User: Which surface does this minibinder cover on its target, a zinc finger CGNR domain-containing protein from Paenibacillus?

Target: MENLALEFMNSQWYDWRGTGRSEDRLDRPGWLEAFLEKWELQAQIPPQPRERTALGELRKAMRAITECASSGREPDHGDIARLNEAMAEVPSRPVLTREEGGWRLESTTGDRGWTAVMGRVAVAYARLLAEEDVRRLKICANEDCRWIFFDESRSRTARWCDDKMCGNLMKVRRFRKRRKEND

Starting binder: LKKIIKIIKLIIQMLELSEEILEGIKNGDKYYYSHNKLPGYSREENLKFLKQIIEDYGDYILDEIKEE

Backbone model:
Amino acid sequence: MENLALEFMNSQWYDWRGTGRSEDRLDRPGWLEAFLEKWELQAQIPPQPRERTALGELRKAMRAITECASSGREPDHGDIARLNEAMAEVPSRPVLTREEGGWRLESTTGDRGWTAVMGRVAVAYARLLAEEDVRRLKICANEDCRWIFFDESRSRTARWCDDKMCGNLMKVRRFRKRRKEND
Amino acid sequence: LKKIIKIIKLIIQMLELSEEILEGIKNGDKYYYSHNKLPGYSREENLKFLKQIIEDYGDYILDEIKEE
Repeated sequence: MENLALEFMNSQWYDWRGTGRSEDRLDRPGWLEAFLEKWELQAQIPPQPRERTALGELRKAMRAITECASSGREPDHGDIARLNEAMAEVPSRPVLTREEGGWRLESTTGDRGWTAVMGRVAVAYARLLAEEDVRRLKICANEDCRWIFFDESRSRTARWCDDKMCGNLMKVRRFRKRRKEND
Repeated sequence: LKKIIKIIKLIIQMLELSEEILEGIKNGDKYYYSHNKLPGYSREENLKFLKQIIEDYGDYILDEIKEE
């Protein structure tokens, strides 16, 4: 599933191969530009220091809620409040458009800038929680990876963000460990 | 028959894990995924990881064959 909130949360990358490397892709040249373009968002690059801090705090709150949901714990009210604050700063307005052979009524968030970006991200995340099966919102069971994914499997049984990569890697890690213990 | 199926599964797992690594080796040092889970590994990093995967799965497969 391609989703604005999932891509935003996964802007913090951890090396799934277990090297100990990590990267905050919010700081990677070109990442924010491509992210904004993909989702048809507009904001000044680079973000001001306060805006960069706010992006990190929103991501941290979203990841914390996801961790609680995936482990059956109640999320911190402070994290929920931060999500709600981001949504509240972007007013929604209806727009009526005359189209070929008809009419279209839409609600848009309208504003530009990092406040609007964070509001759109927060709404997309809130819809995952409220309108989707939240049991499908998961964190990869490879502890080195920590990728957040939406489990589209029939039985909601996926443990890995990618069975061919993290799933197969974990199988070889189990074999490697057992072989060392037997030597 | 059961053992043969297990060996085939191990080969498939090895190939599946290697697929992304092979793509990185083909593209050399310009291999980079900026908007997905896959990292920007150098050609040398990918070659090392591929060798390690082949060795580990090779050992696994040989252990299964020896049980015959």

Advisor: It covers a helical stretch of the target that includes Met165, Asn168, Val172 and Phe175, plus a neighbouring patch around Trp13, Trp16 and Arg17. Two binder helices and the loop between them make the contacts. All structures and binding effects here are model predictions, with no experiment behind them.

User: What does H35Q do to the starting binder?

Advisor: Predicted binding is much stronger. His35, in the binder's loop, has no stable contact, whereas Gln35 rests against target Glu7. Elsewhere, binder Tyr33 reaches target Gly30, and binder Asp59 gains a salt bridge to target Arg176, so the benefit may be partly indirect. This variant becomes the current lead.

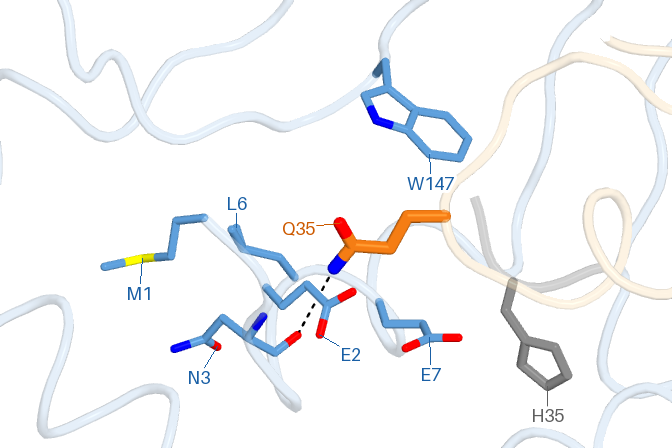
H35Q near target Glu7 and Trp147, with the old binder overlaid on the new pose, the old side chain gray, the new one orange and target residues blue. In every panel, a dashed line is a polar contact in that particular model; the text follows the consensus of the predictions, so the two can differ.

User: What about Y57L?

Advisor: It is predicted to be very harmful. Tyr57, on the binder's second helix, hydrogen-bonds to the backbone of target Asn168 and lies against Val172. Leucine keeps neither contact, probably because it is shorter and has no hydroxyl. Tyrosine stays.

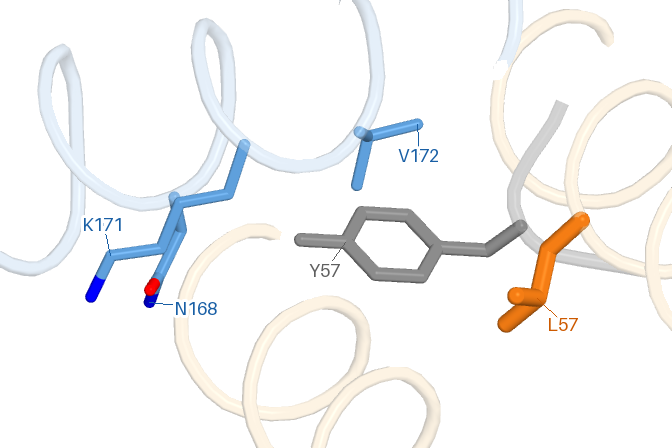
Y57L beside target Asn168, Lys171 and Val172.

User: And E20N?

Advisor: It is predicted to be harmless, without being helpful. Both side chains touch target Met165 from the first helix, suggesting that this contact doesn't need the negative charge. The current lead is unchanged.

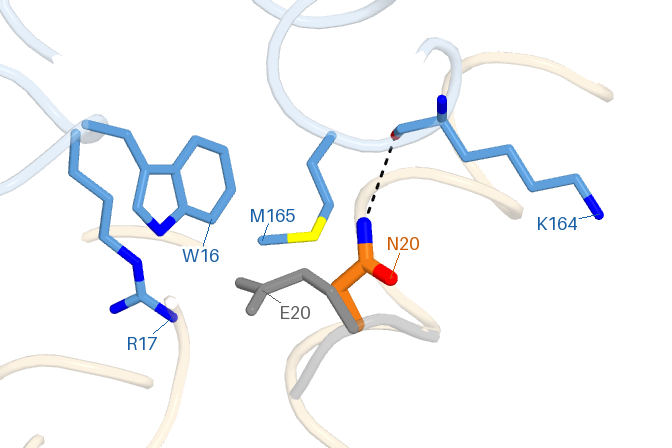
E20N with target Trp16, Arg17, Lys164 and Met165.

User: How does E16L compare?

Advisor: It is about level by the score. Binder Glu16, on the first helix, leans on target Lys164 and hydrogen-bonds to Asn168. Leucine keeps only the packing, so that bond appears dispensable or compensated for. The mutation isn't carried forward.

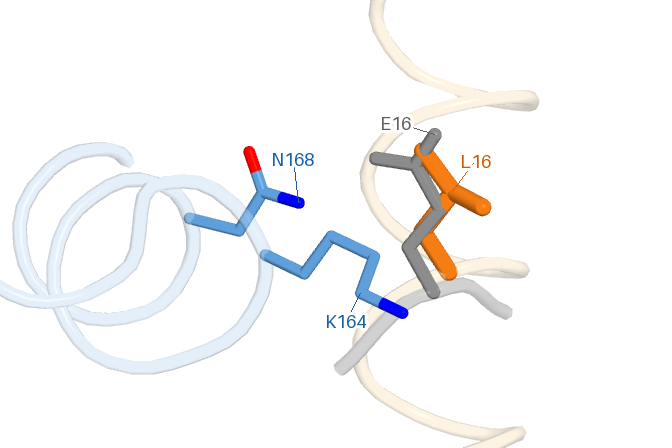
E16L next to target Lys164 and Asn168.

User: What happens with Y41F?

Advisor: Predicted binding hardly changes. Tyr41, in the binder's loop, touches target Trp13, Asp15 and Arg17, with a hydrogen bond to Asp15. Phenylalanine loses that bond but sits against Trp13 and Arg21, so the ring may matter more than the hydroxyl. The current lead keeps tyrosine.

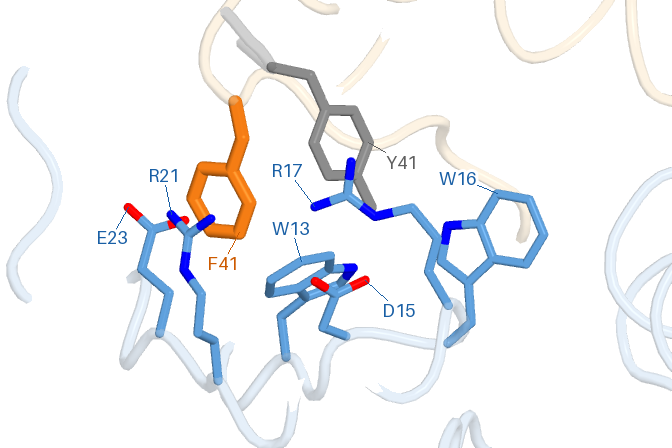
Y41F among target Trp13, Asp15, Arg17 and Arg21.

User: And S34R?

Advisor: It is expected to enhance affinity. In the binder's loop, Ser34 only grazes target Trp31, while Arg34 just reaches target Asp162. Attraction between opposite charges could help, although so faint a contact is an incomplete explanation, and binder Lys37 loses packing against target Trp16 and Cys145. This is now the current lead.

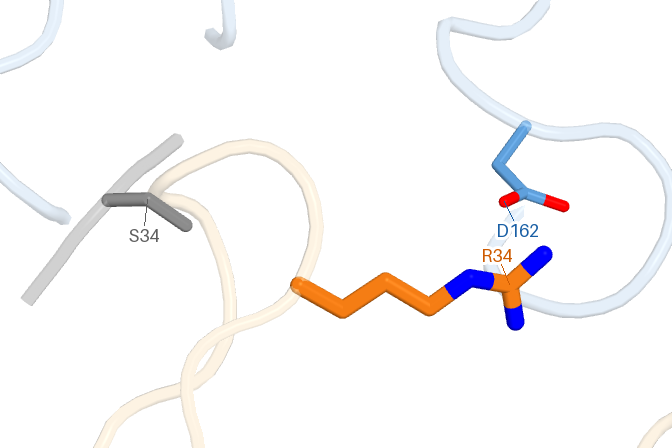
S34R near target Asp162, with the old binder overlaid on the new pose.

User: What do Q13N, D56G and Y57L do together?

Advisor: The variant is far inferior by the score and is set aside. Binder Asn13 retains the glutamine's backbone hydrogen bond to target Asn168 but loses touch with Lys171. Binder Gly56 gives up the aspartate's salt bridge to target Arg176 and its packing on Val172, while Leu57 again lacks the tyrosine's contacts. Y57L is damaging alone, so the other mutations' share is unclear.

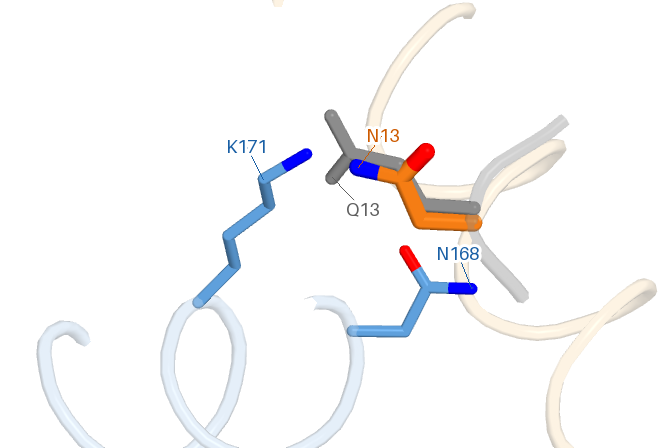
Q13N beside target Asn168 and Lys171.

User: How does Y57H fare?

Advisor: Predicted binding is much weaker, and the current lead stands. The model cannot place this variant reliably, so its contacts are unknown. Histidine is aromatic and can hydrogen-bond, but may be too short to bridge target Asn168 and Val172 as tyrosine does.

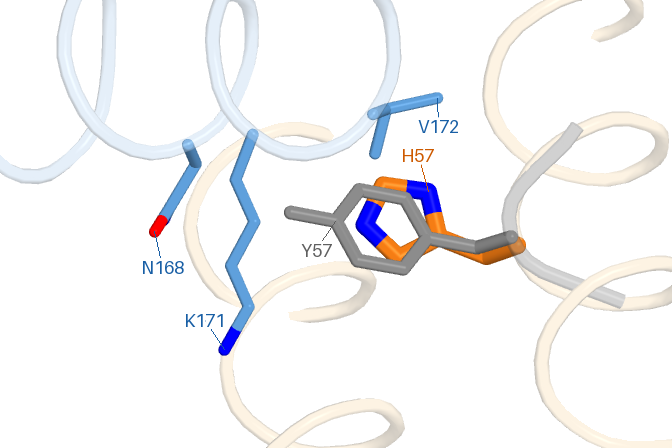
Y57H with target Asn168, Lys171 and Val172.

User: What about R43K?

Advisor: It is expected to leave affinity about the same. The swap preserves a positive charge on the binder's second helix, and neither residue engages the target consistently. Arginine stays.

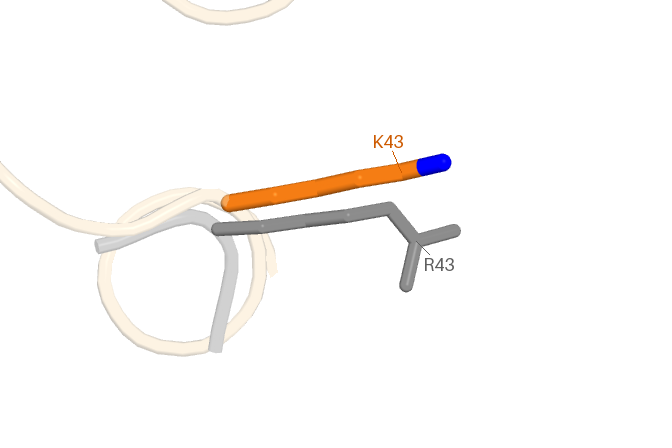
R43K, with no target residue close enough to draw.

User: And the combination of E16Q, Y31A and Y57L?

Advisor: It is expected to reduce affinity sharply and isn't kept. Binder Gln16 still hydrogen-bonds to target Asn168 but leaves Lys164, and binder position 31 has no lasting contact before or after. Leu57 again loses the links to target Asn168 and Val172. That loss is the likeliest cause, though this variant cannot separate the three mutations.

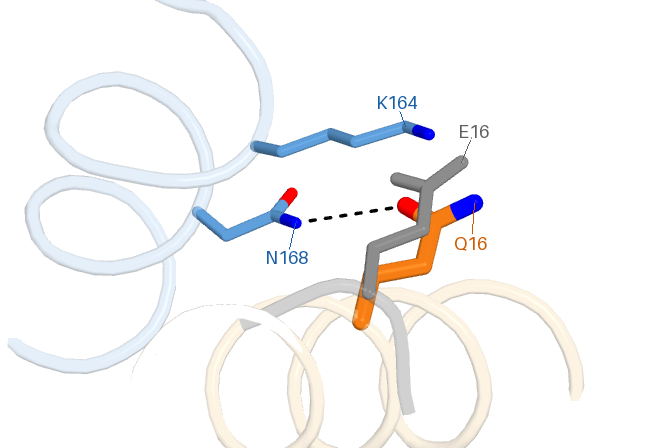
E16Q beside target Lys164 and Asn168.

User: What does Y57L do alone, now that the current lead has Arg34?

Advisor: Predicted binding is again much weaker, so tyrosine remains. Beyond the loss of the tyrosine's own contacts, binder Glu16 comes away from target Lys164, and binder Asp56 from target Val172. This suggests that Tyr57 helps seat both helices.

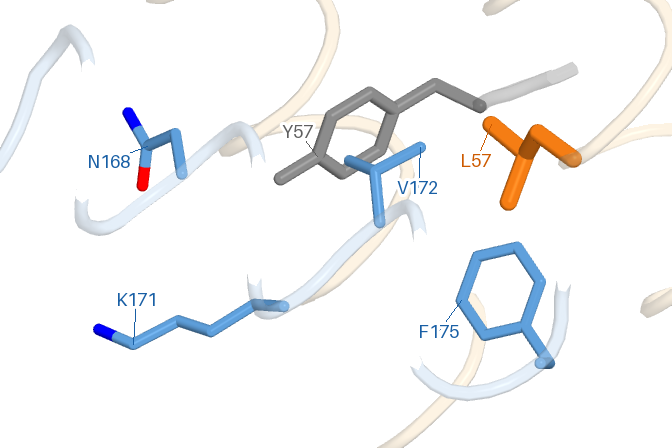
Y57L with target Asn168, Lys171, Val172 and Phe175.

User: How about F49W?

Advisor: It is predicted to be very harmful. Phe49, on the binder's second helix, nestles against target Trp16, Arg17 and Leu169. Tryptophan keeps the last two but loses Trp16, perhaps because its larger ring cannot settle into the same space. Phenylalanine is retained.

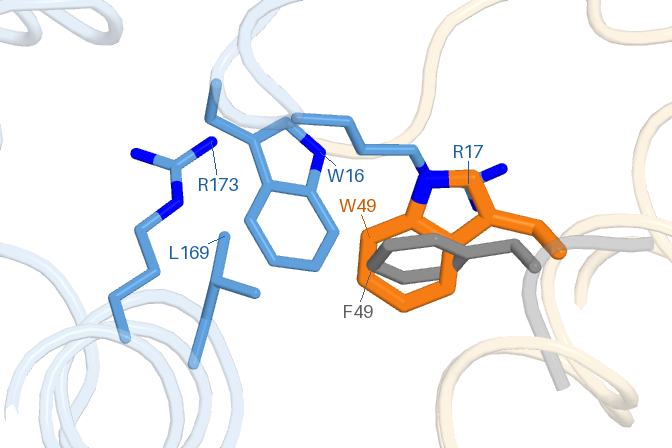
F49W among target Trp16, Arg17, Leu169 and Arg173.

User: What comes of Q13K, E16R and N46L?

Advisor: This variant is far inferior by the score and is dropped. In the current lead, binder Gln13 and Glu16 hydrogen-bond to target Asn168, and binder Asn46 to target Arg17. The variant has no trustworthy pose. New positive charges near target Lys164 and Lys171 could be repelled, and leucine cannot form the asparagine's side-chain hydrogen bonds, but no single mutation can be blamed.

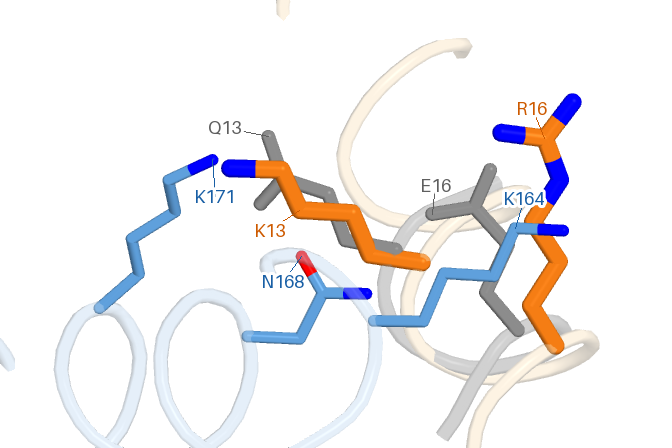
Q13K and E16R near target Lys164, Asn168 and Lys171, with the variant overlaid on the earlier pose.

User: And E19T, E20I and L38V together?

Advisor: The variant is superior by the score. Binder Ile20 lies against target Lys164 as well as Met165, where glutamate touched only Met165. Binder position 19 stays off the interface, and in the loop, Val38 trades the leucine's contact with target Met165 for a faint one with Arg25. Isoleucine plausibly suits the methionine and the lysine's hydrocarbon stem, but the gain belongs to the group. All three enter the current lead.

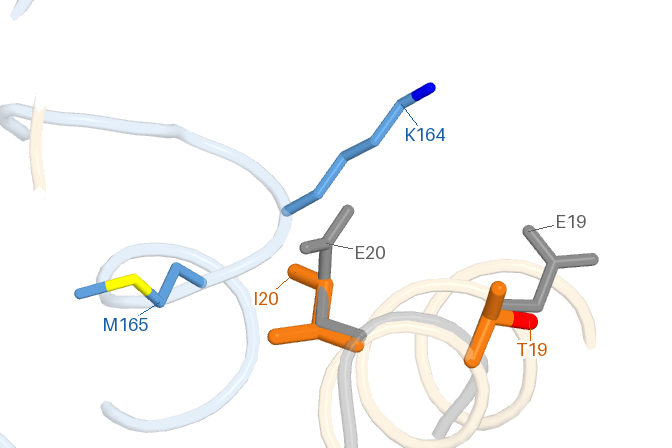
E20I and E19T with target Lys164 and Met165.

User: What about L17I, L62I and D63E?

Advisor: Together they are expected to reduce affinity greatly, and none is kept. Binder Leu17 fits among target Trp16, Met165, Asn168 and Leu169, binder Asp63 touches target Phe175, and Leu62 has no regular contact. Isoleucine branches closer to the backbone and might disturb the fit at position 17. With three mutations and no reliable pose, that remains a guess.

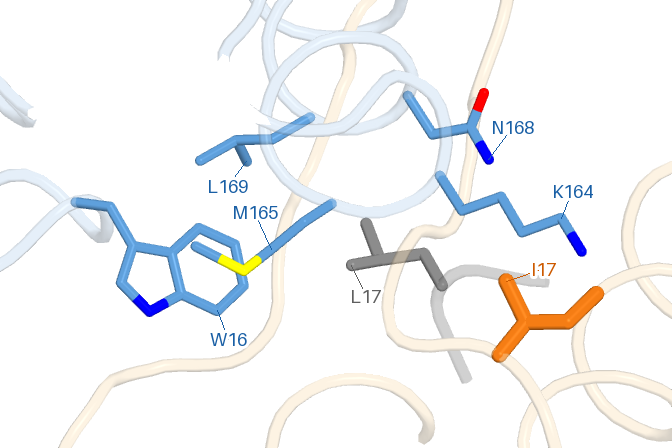
L17I among target Trp16, Met165, Asn168 and Leu169, with the variant overlaid on the earlier pose.

User: What does Q13N do alone?

Advisor: Predicted binding is weaker, so glutamine stays. Both residues touch target Asn168 and form a backbone hydrogen bond with it. The contacts therefore don't explain the decline, though asparagine is one carbon shorter and may fit less well.

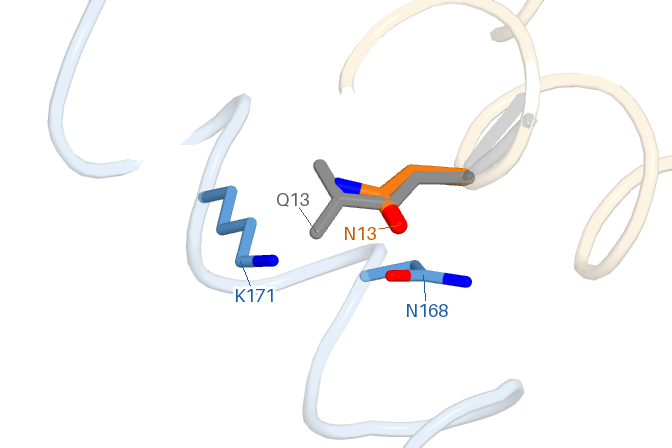
Q13N next to target Asn168 and Lys171.

User: Which design is best overall?

Advisor: The one carrying E19T, E20I, S34R, H35Q and L38V. Its predicted binding is much stronger than the starting binder's, and its interface is modelled with confidence, including a salt bridge from binder Arg34 to target Asp162.

Final binder: LKKIIKIIKLIIQMLELSTIILEGIKNGDKYYYRQNKVPGYSREENLKFLKQIIEDYGDYILDEIKEE

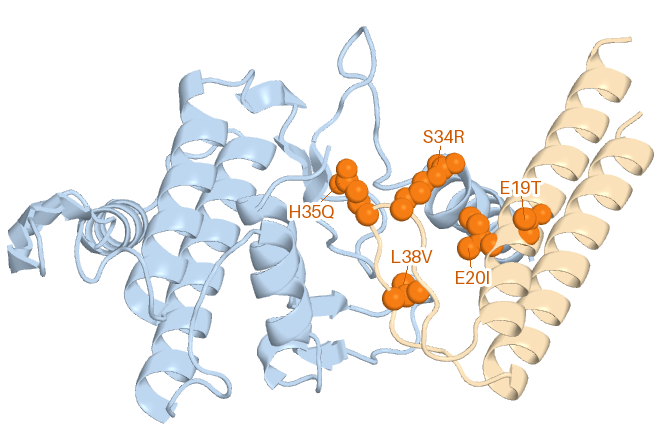
The final complex, with the target pale blue, the binder pale orange and side chains that differ from the start as orange spheres.

User: What does this target want from a binder?

Advisor: The predictions favor tyrosine at binder position 57, linking target Asn168 and Val172, and phenylalanine at 49, against target Trp16, Arg17 and Leu169. They also favor glutamine at 13 beside target Asn168 and, in the binder's loop, glutamine at 35 and arginine at 34, the latter near target Asp162.

Binder Leu17 and Ile20 supply hydrophobic packing around target Met165, Asn46 hydrogen-bonds to target Arg17, and acidic residues at 45, 56 and 59 pair with target Arg21 and Arg176. Evidence for these is less direct, coming from modelled contacts or combined mutations. Binder position 16 tolerates leucine, 41 phenylalanine and 43 lysine.

The predictions argue against leucine or histidine at 57, a bulkier ring at 49 and a shorter amide at 13. More tentatively, they discourage new positive charges facing target Lys164 and Lys171.